# Shaping a nanobody against a DUF1320 family protein

The starting design is a nanobody that rests its CDR loops and part of its framework against a largely helical patch of a DUF1320 family protein from Comamonadaceae.

Target sequence: MSTEYLTREQLDKLYGPSFVEMALSDTGADFAELLAGIHAEVDAYVSKQVAMPPHPEAVAQCRPAAAKLVAAMLYVQAPPEAITAGAQEARKFLENVATGKVQLYVAPPSCPPEGGPCMPAFRFAFSSAPRILSDPPRRRV

Starting nanobody: EVQLVESGGGLVQAGGSLRLSCVASGIIDDGSMLAWYRQPPGNERDWVATIKGSRTKYADSVKGRFTVSRDNAKNTLYLQMNSLEPEDTATYYCWDPFNKIWGQGTLVTVSS

The predicted pose of the binder on its target:
Amino acid sequence: MSTEYLTREQLDKLYGPSFVEMALSDTGADFAELLAGIHAEVDAYVSKQVAMPPHPEAVAQCRPAAAKLVAAMLYVQAPPEAITAGAQEARKFLENVATGKVQLYVAPPSCPPEGGPCMPAFRFAFSSAPRILSDPPRRRV
Amino acid sequence: EVQLVESGGGLVQAGGSLRLSCVASGIIDDGSMLAWYRQPPGNERDWVATIKGSRTKYADSVKGRFTVSRDNAKNTLYLQMNSLEPEDTATYYCWDPFNKIWGQGTLVTVSS
């Protein structure tokens, strides 16, 4: 199950009462499925930077991007330039998250008292990497 | 870019009627979602009505008295307000939620 970055209630607060209902106007379209698809897309970027599930503050950092992607999906006809630009900005933000250019919040890192290597809180979830004896990841500046 | 311009506000006696217009600089079609809000003096903006395609939704306080409609050929959103009450006194705004664009507003004053 993907992370819940955005709720119906938050969209209605951002865009107006009944925004979701009106945007889906004519369909039996399952908003939960549409939203789950957007959340899975956001998770694909976020999981490259941090262990899943992300911290609630990291979820909040990604919420505006999720909202822009949902707005673009809900527009039935070709979206206006502003909506298209918003979706592009959201994907650029998410790409910057995936490459580390934008840092998501993580819990404070845990460090040994003696000053051994710290495990930075934004370490990616990738324990499926090949089993290779290696040094801990080098600290990044 | 896209602009919304309201008109048709004014002073009206309680029980009277008024029709507001909102002209968009961009294309309005059946896929467009547009809404009316109002801001009573000294208060926050309140949602009034929304239209998309043939669907309309209204705040409970205006149901049966207000009707939202649009004329796609004129790129215009309308709000027909009937049975006006002093509580309807406000600046009325049109809103495009997808573009996040507000109009400048038009003042409606309903006197007792």

Every verdict on binding here comes from evaluating predicted structures, so neither structures nor outcomes are measured. Residues are numbered sequentially along each chain, without an antibody scheme.

Binder residues M33, T50, K52, R55 and K57 gather around target M22, with R55 and K57 also forming salt bridges to target E21. Framework W47 lies against target P17. In CDR3, W95 hydrogen-bonds to the backbone of target Y15, while P97, F98 and K100 together cover target Y15, F19, Y75 and I83. This design is the first template, the running best against which a mutant is judged.

## K52V/W95L

What happens when CDR2's K52 and CDR3's W95 become smaller aliphatic residues? The pair is computed to be unfavorable, and the template stays. K52 lay against target M22 and A23, and W95 bonded to the target backbone. Leucine's side chain cannot make that bond, a possible cost, but the mutant has no reliable pose to inspect.

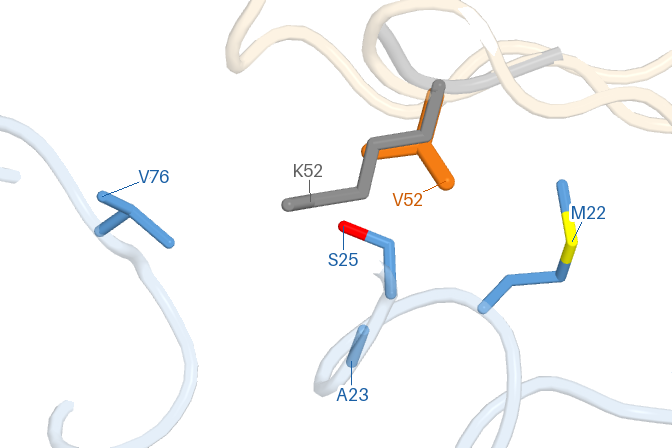
K52V laid onto the template's pose near target M22 and A23, with the old side chain gray, the new one orange and target residues blue. Dashes in these pictures mark polar contacts in a single prediction; the text goes by what most predictions agree on, which may be fewer bonds.

## F98A

How does CDR3 respond to trimming F98 to alanine? This is computed to be favorable, and F98A enters the template. The ring touched target F19, Y75 and I83, whereas the methyl meets P80 and I83. The pose shifts: binder W47 and T50 gain target S18, and R55 moves from target M22 to D26, while M33 and K52 leave target A23. The ring may have obstructed this seating.

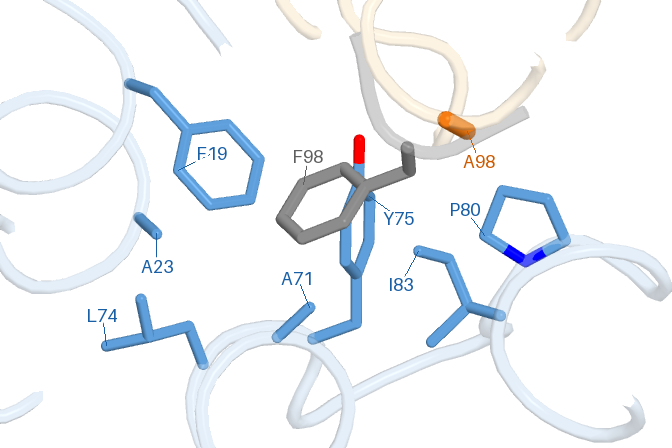
F98A among target F19, Y75, P80 and I83.

## R55D/N99D

What do aspartates at 55 in CDR2 and 99 in CDR3 do? They are computed to be strongly unfavorable and are dropped. R55 formed a salt bridge with target D26, while N99 only grazed target A82. The mutant cannot be placed with confidence. Repulsion from D26 is plausible, though neither mutation is isolated.

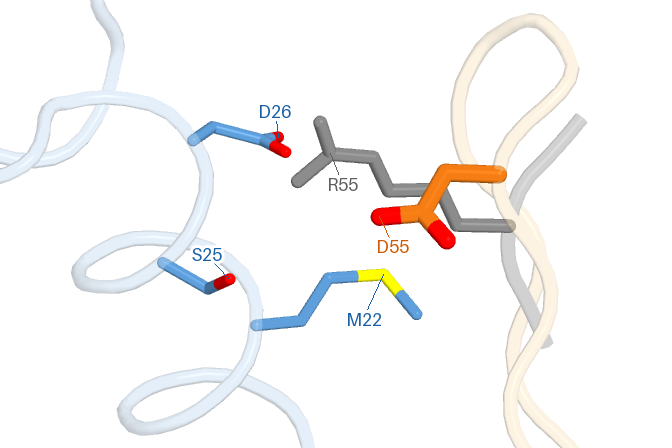
R55D beside target M22, S25 and D26.

## R55Q

And if position 55 takes uncharged glutamine? The change is computed to be about neutral, so R55 remains. Hydrogen bonds to target S25 and D26 replace arginine's packing and salt bridge, and binder K57 gains contact with target M22. A polar partner apparently serves here about as well as a positive one.

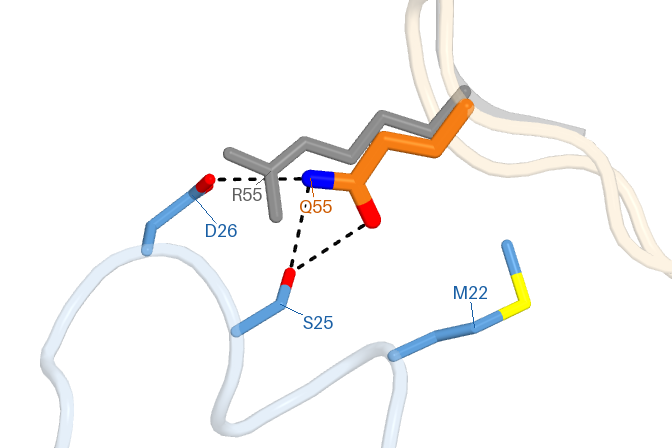
R55Q with target M22, S25 and D26.

## G31Q/T50H

What follows from glutamine at 31 in CDR1 and histidine at 50 in CDR2? The result is computed to be unfavorable, and neither is kept. H50 still lies against target S18 and M22 but lacks threonine's hydrogen bond to S18. G31 brushed target Y75, while Q31 finds no consistent partner. Binder M33 regains target A23, evidently without compensating.

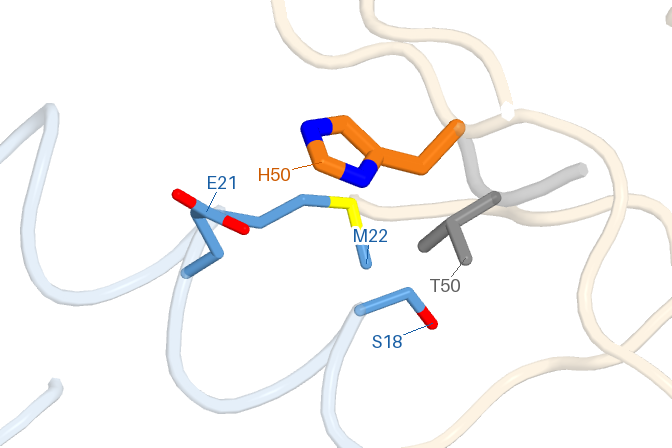
T50H near target S18, E21 and M22.

## M33Y/T50I

How about tyrosine at 33 in CDR1, with isoleucine at 50? This mutant is computed to be strongly favorable and becomes the template. Y33 keeps methionine's contacts with target F19 and M22, adds A23 and Y75, and hydrogen-bonds to D26. I50 gives up the bond to target S18 but adds F19 to its packing. Binder K52 settles against target D26, as R55 and K57 lose some packing.

Fuller burial of the hydrophobic patch probably helps, though the credit belongs to the pair. Since I50 also lacks the S18 bond, that loss alone is a weak explanation for the histidine mutant.

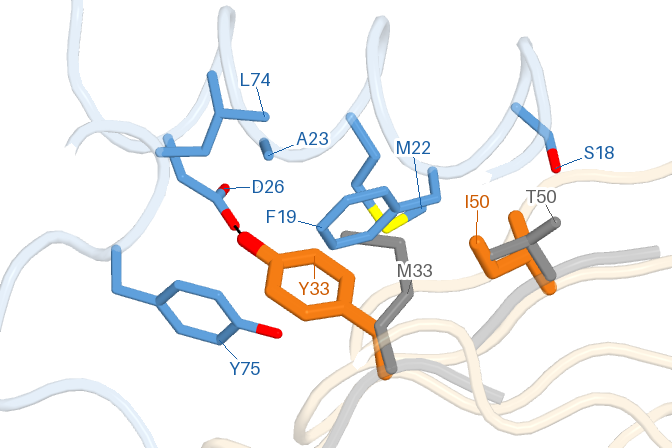
M33Y/T50I against target S18, F19, M22, A23, D26 and Y75.

## P97M

What if CDR3's rigid P97 becomes flexible methionine? The swap is computed to be strongly unfavorable, so proline stays. P97 rested on target F19, and M97 also reaches Y15, Y75 and I83. However, binder K52 loses its salt bridge to target D26, and Y33 loses target A23. Extra local contact may come at the expense of fit elsewhere.

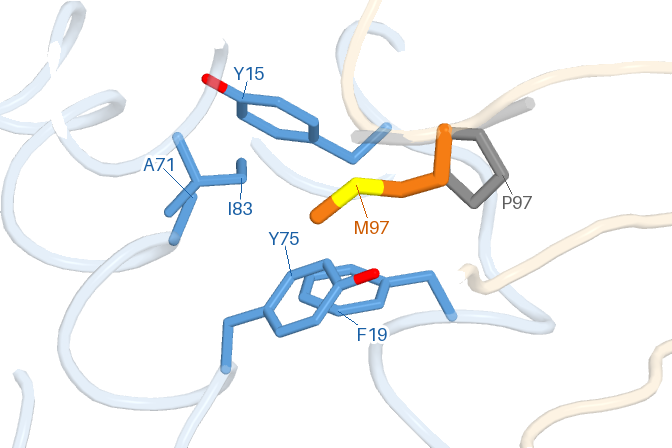
P97M among target Y15, F19, Y75 and I83.

## R55S/P97V

How does compact valine fare at 97, alongside serine at 55? Together they are computed to be strongly unfavorable and are discarded. V97 adds target Y15 to F19, but S55 loses arginine's salt bridge and scarcely reaches target D26. Binder K52 also packs less against D26. Either the weakened polar edge or the loss of proline's backbone constraint could be responsible.

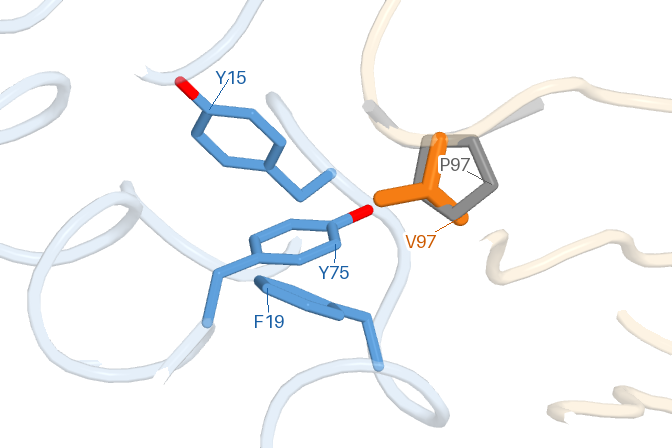
P97V beside target Y15, F19 and Y75.

## G31Q/K52R/K100M

What comes of changing each CDR at once, with G31Q, K52R and K100M? The combination is computed to be favorable, and all three carry forward. Q31 now rests on target Q77, where glycine only skimmed Y75. R52 preserves lysine's salt bridge to target D26. M100 extends lysine's contact with target Y15 to L14, a sensible setting for a nonpolar chain. Their separate contributions are unknown, and G31Q also appeared in an unfavorable pair.

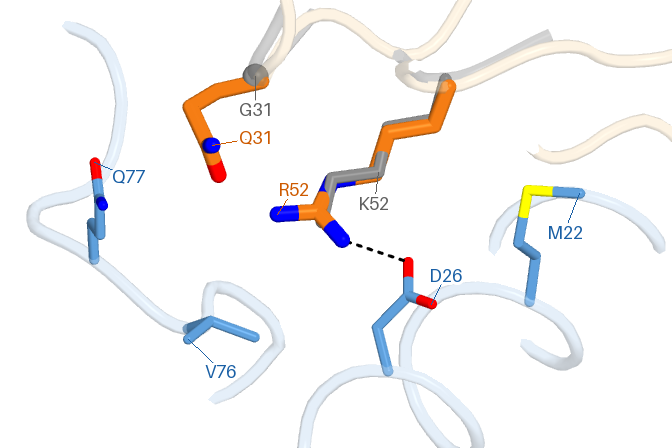
K52R and G31Q with target M22, D26, V76 and Q77.

## N99V

Does it matter if CDR3's polar N99 becomes valine? It is computed to be strongly unfavorable, and N99 is retained. Both residues merely graze target A82, and binder P97 gains target Y15, so the contacts do not explain the drop. Asparagine may support a loop shape that valine adopts poorly.

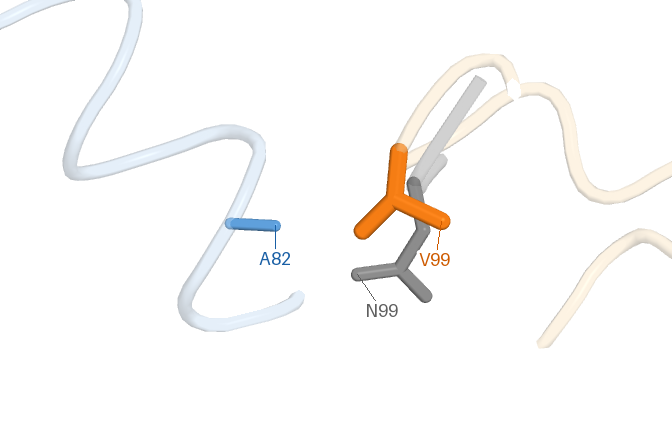
N99V next to target A82.

## I50F/K57R/P97I

What is the effect of larger residues at 50 and 57 in CDR2 and 97 in CDR3? Computed to be strongly unfavorable, they leave the template unchanged. The original residues together covered target S18, F19 and M22, and no dependable pose emerges for the mutant. Crowding is possible, and proline is again removed, but the causes cannot be separated.

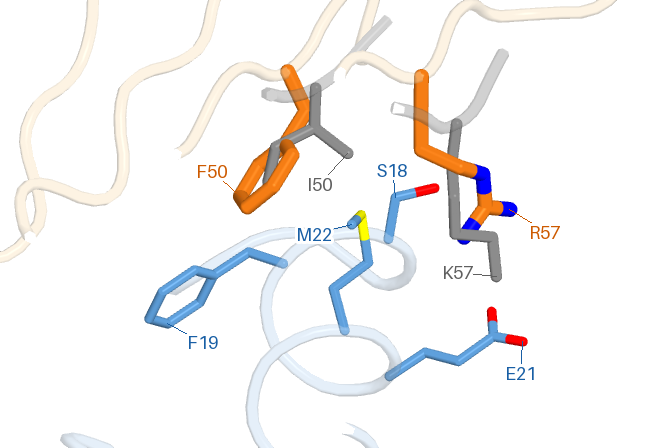
I50F/K57R near target S18, F19, E21 and M22.

## A98F

With its surroundings altered, how does position 98 take to phenylalanine again? The reversal is computed to be strongly unfavorable, so alanine stays. A98 sat against target I83, whereas the mutant's placement is uncertain. Both directions of this swap suggest that the site suits a small residue.

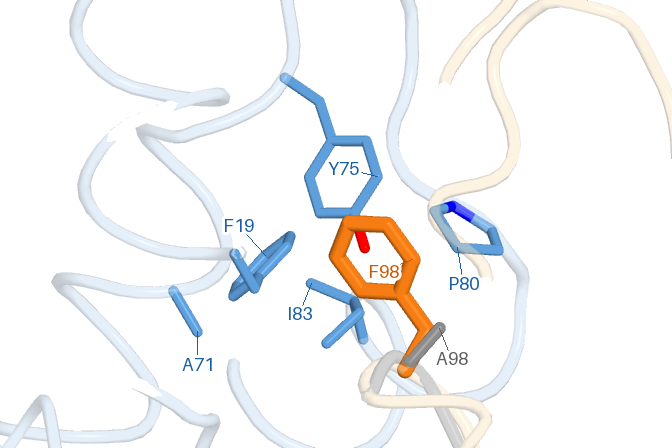
A98F laid onto the template's pose among target F19, Y75, P80 and I83.

## T56F/M100L

What about phenylalanine at 56 in CDR2 and leucine at 100 in CDR3? They are computed to make little difference and are not adopted. Position 56 hardly meets target M22 with either side chain. L100 keeps target Y15 but lets go of L14, suggesting that this contact is dispensable, unless the mutations offset each other.

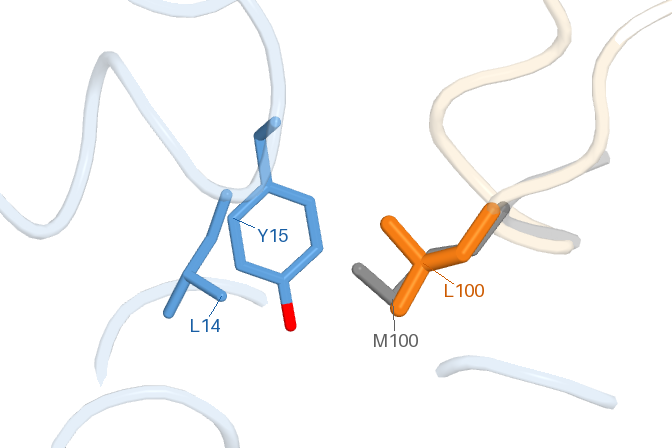
M100L beside target L14 and Y15.

## N99Y

How does an aromatic ring do at 99? Tyrosine is computed to be unfavorable, though less so than valine, and the template holds. Y99 packs against target A82, which asparagine only brushed. That gain does not explain the result, which again may reflect the loop's own preferences.

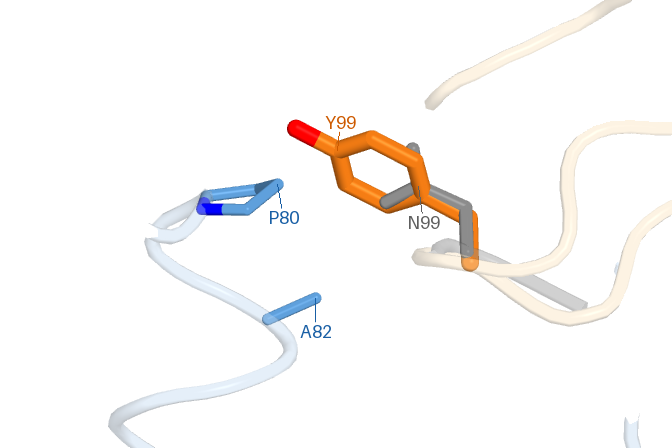
N99Y near target P80 and A82.

## K57S/M100D

What happens with serine at 57 and aspartate at 100? This pair is computed to be strongly unfavorable and is set aside. K57 lay along target M22, and M100 covered target L14 and Y15. Short polar residues would probably cover these surfaces poorly, but there is no trustworthy pose to confirm it.

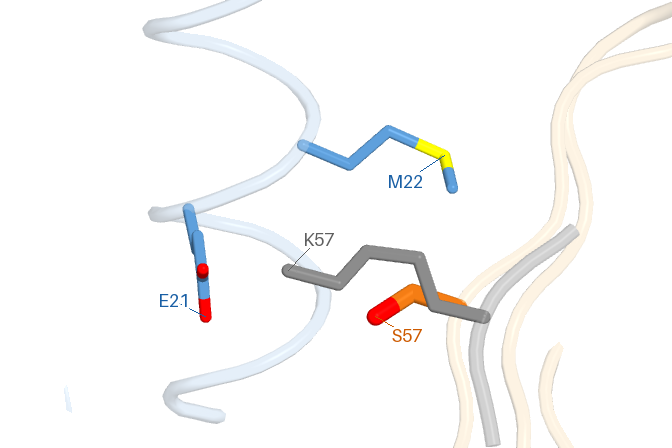
K57S beside target E21 and M22.

## G31Q/M33Y/T50I/K52R/F98A/K100M

The best design combines these mutations. It is computed to be far more favorable than the start, with a confidently predicted interface.

Final nanobody: EVQLVESGGGLVQAGGSLRLSCVASGIIDDQSYLAWYRQPPGNERDWVAIIRGSRTKYADSVKGRFTVSRDNAKNTLYLQMNSLEPEDTATYYCWDPANMIWGQGTLVTVSS

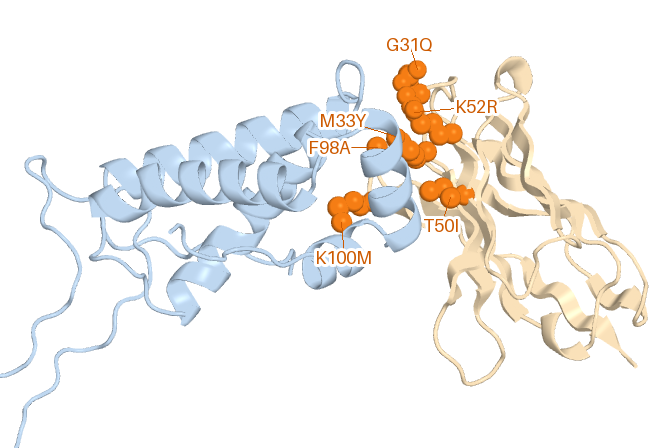
The whole final complex, with the target pale blue, the binder pale orange and side chains that differ from the start as orange spheres.

What, then, does this target want? The predictions favor hydrophobic cover over target F19 and M22, supplied by aromatic Y33, aliphatic I50, P97 and the long chain of K57. They favor hydrogen-bond donors or positive charges around target D26, from binder Y33, R52 and R55, with glutamine about as good at 55. Binder W47 and W95 hydrogen-bond to target S18 and the Y15 backbone, while methionine or leucine at 100 covers target Y15.

In CDR3, the predictions favor keeping proline at 97, small alanine at 98 and asparagine at 99, even where a replacement touches more of the target. They disfavor a bulky ring at 98 and, on the evidence of combined mutations, aspartate at 55 or 100 and serine at 55 or 57.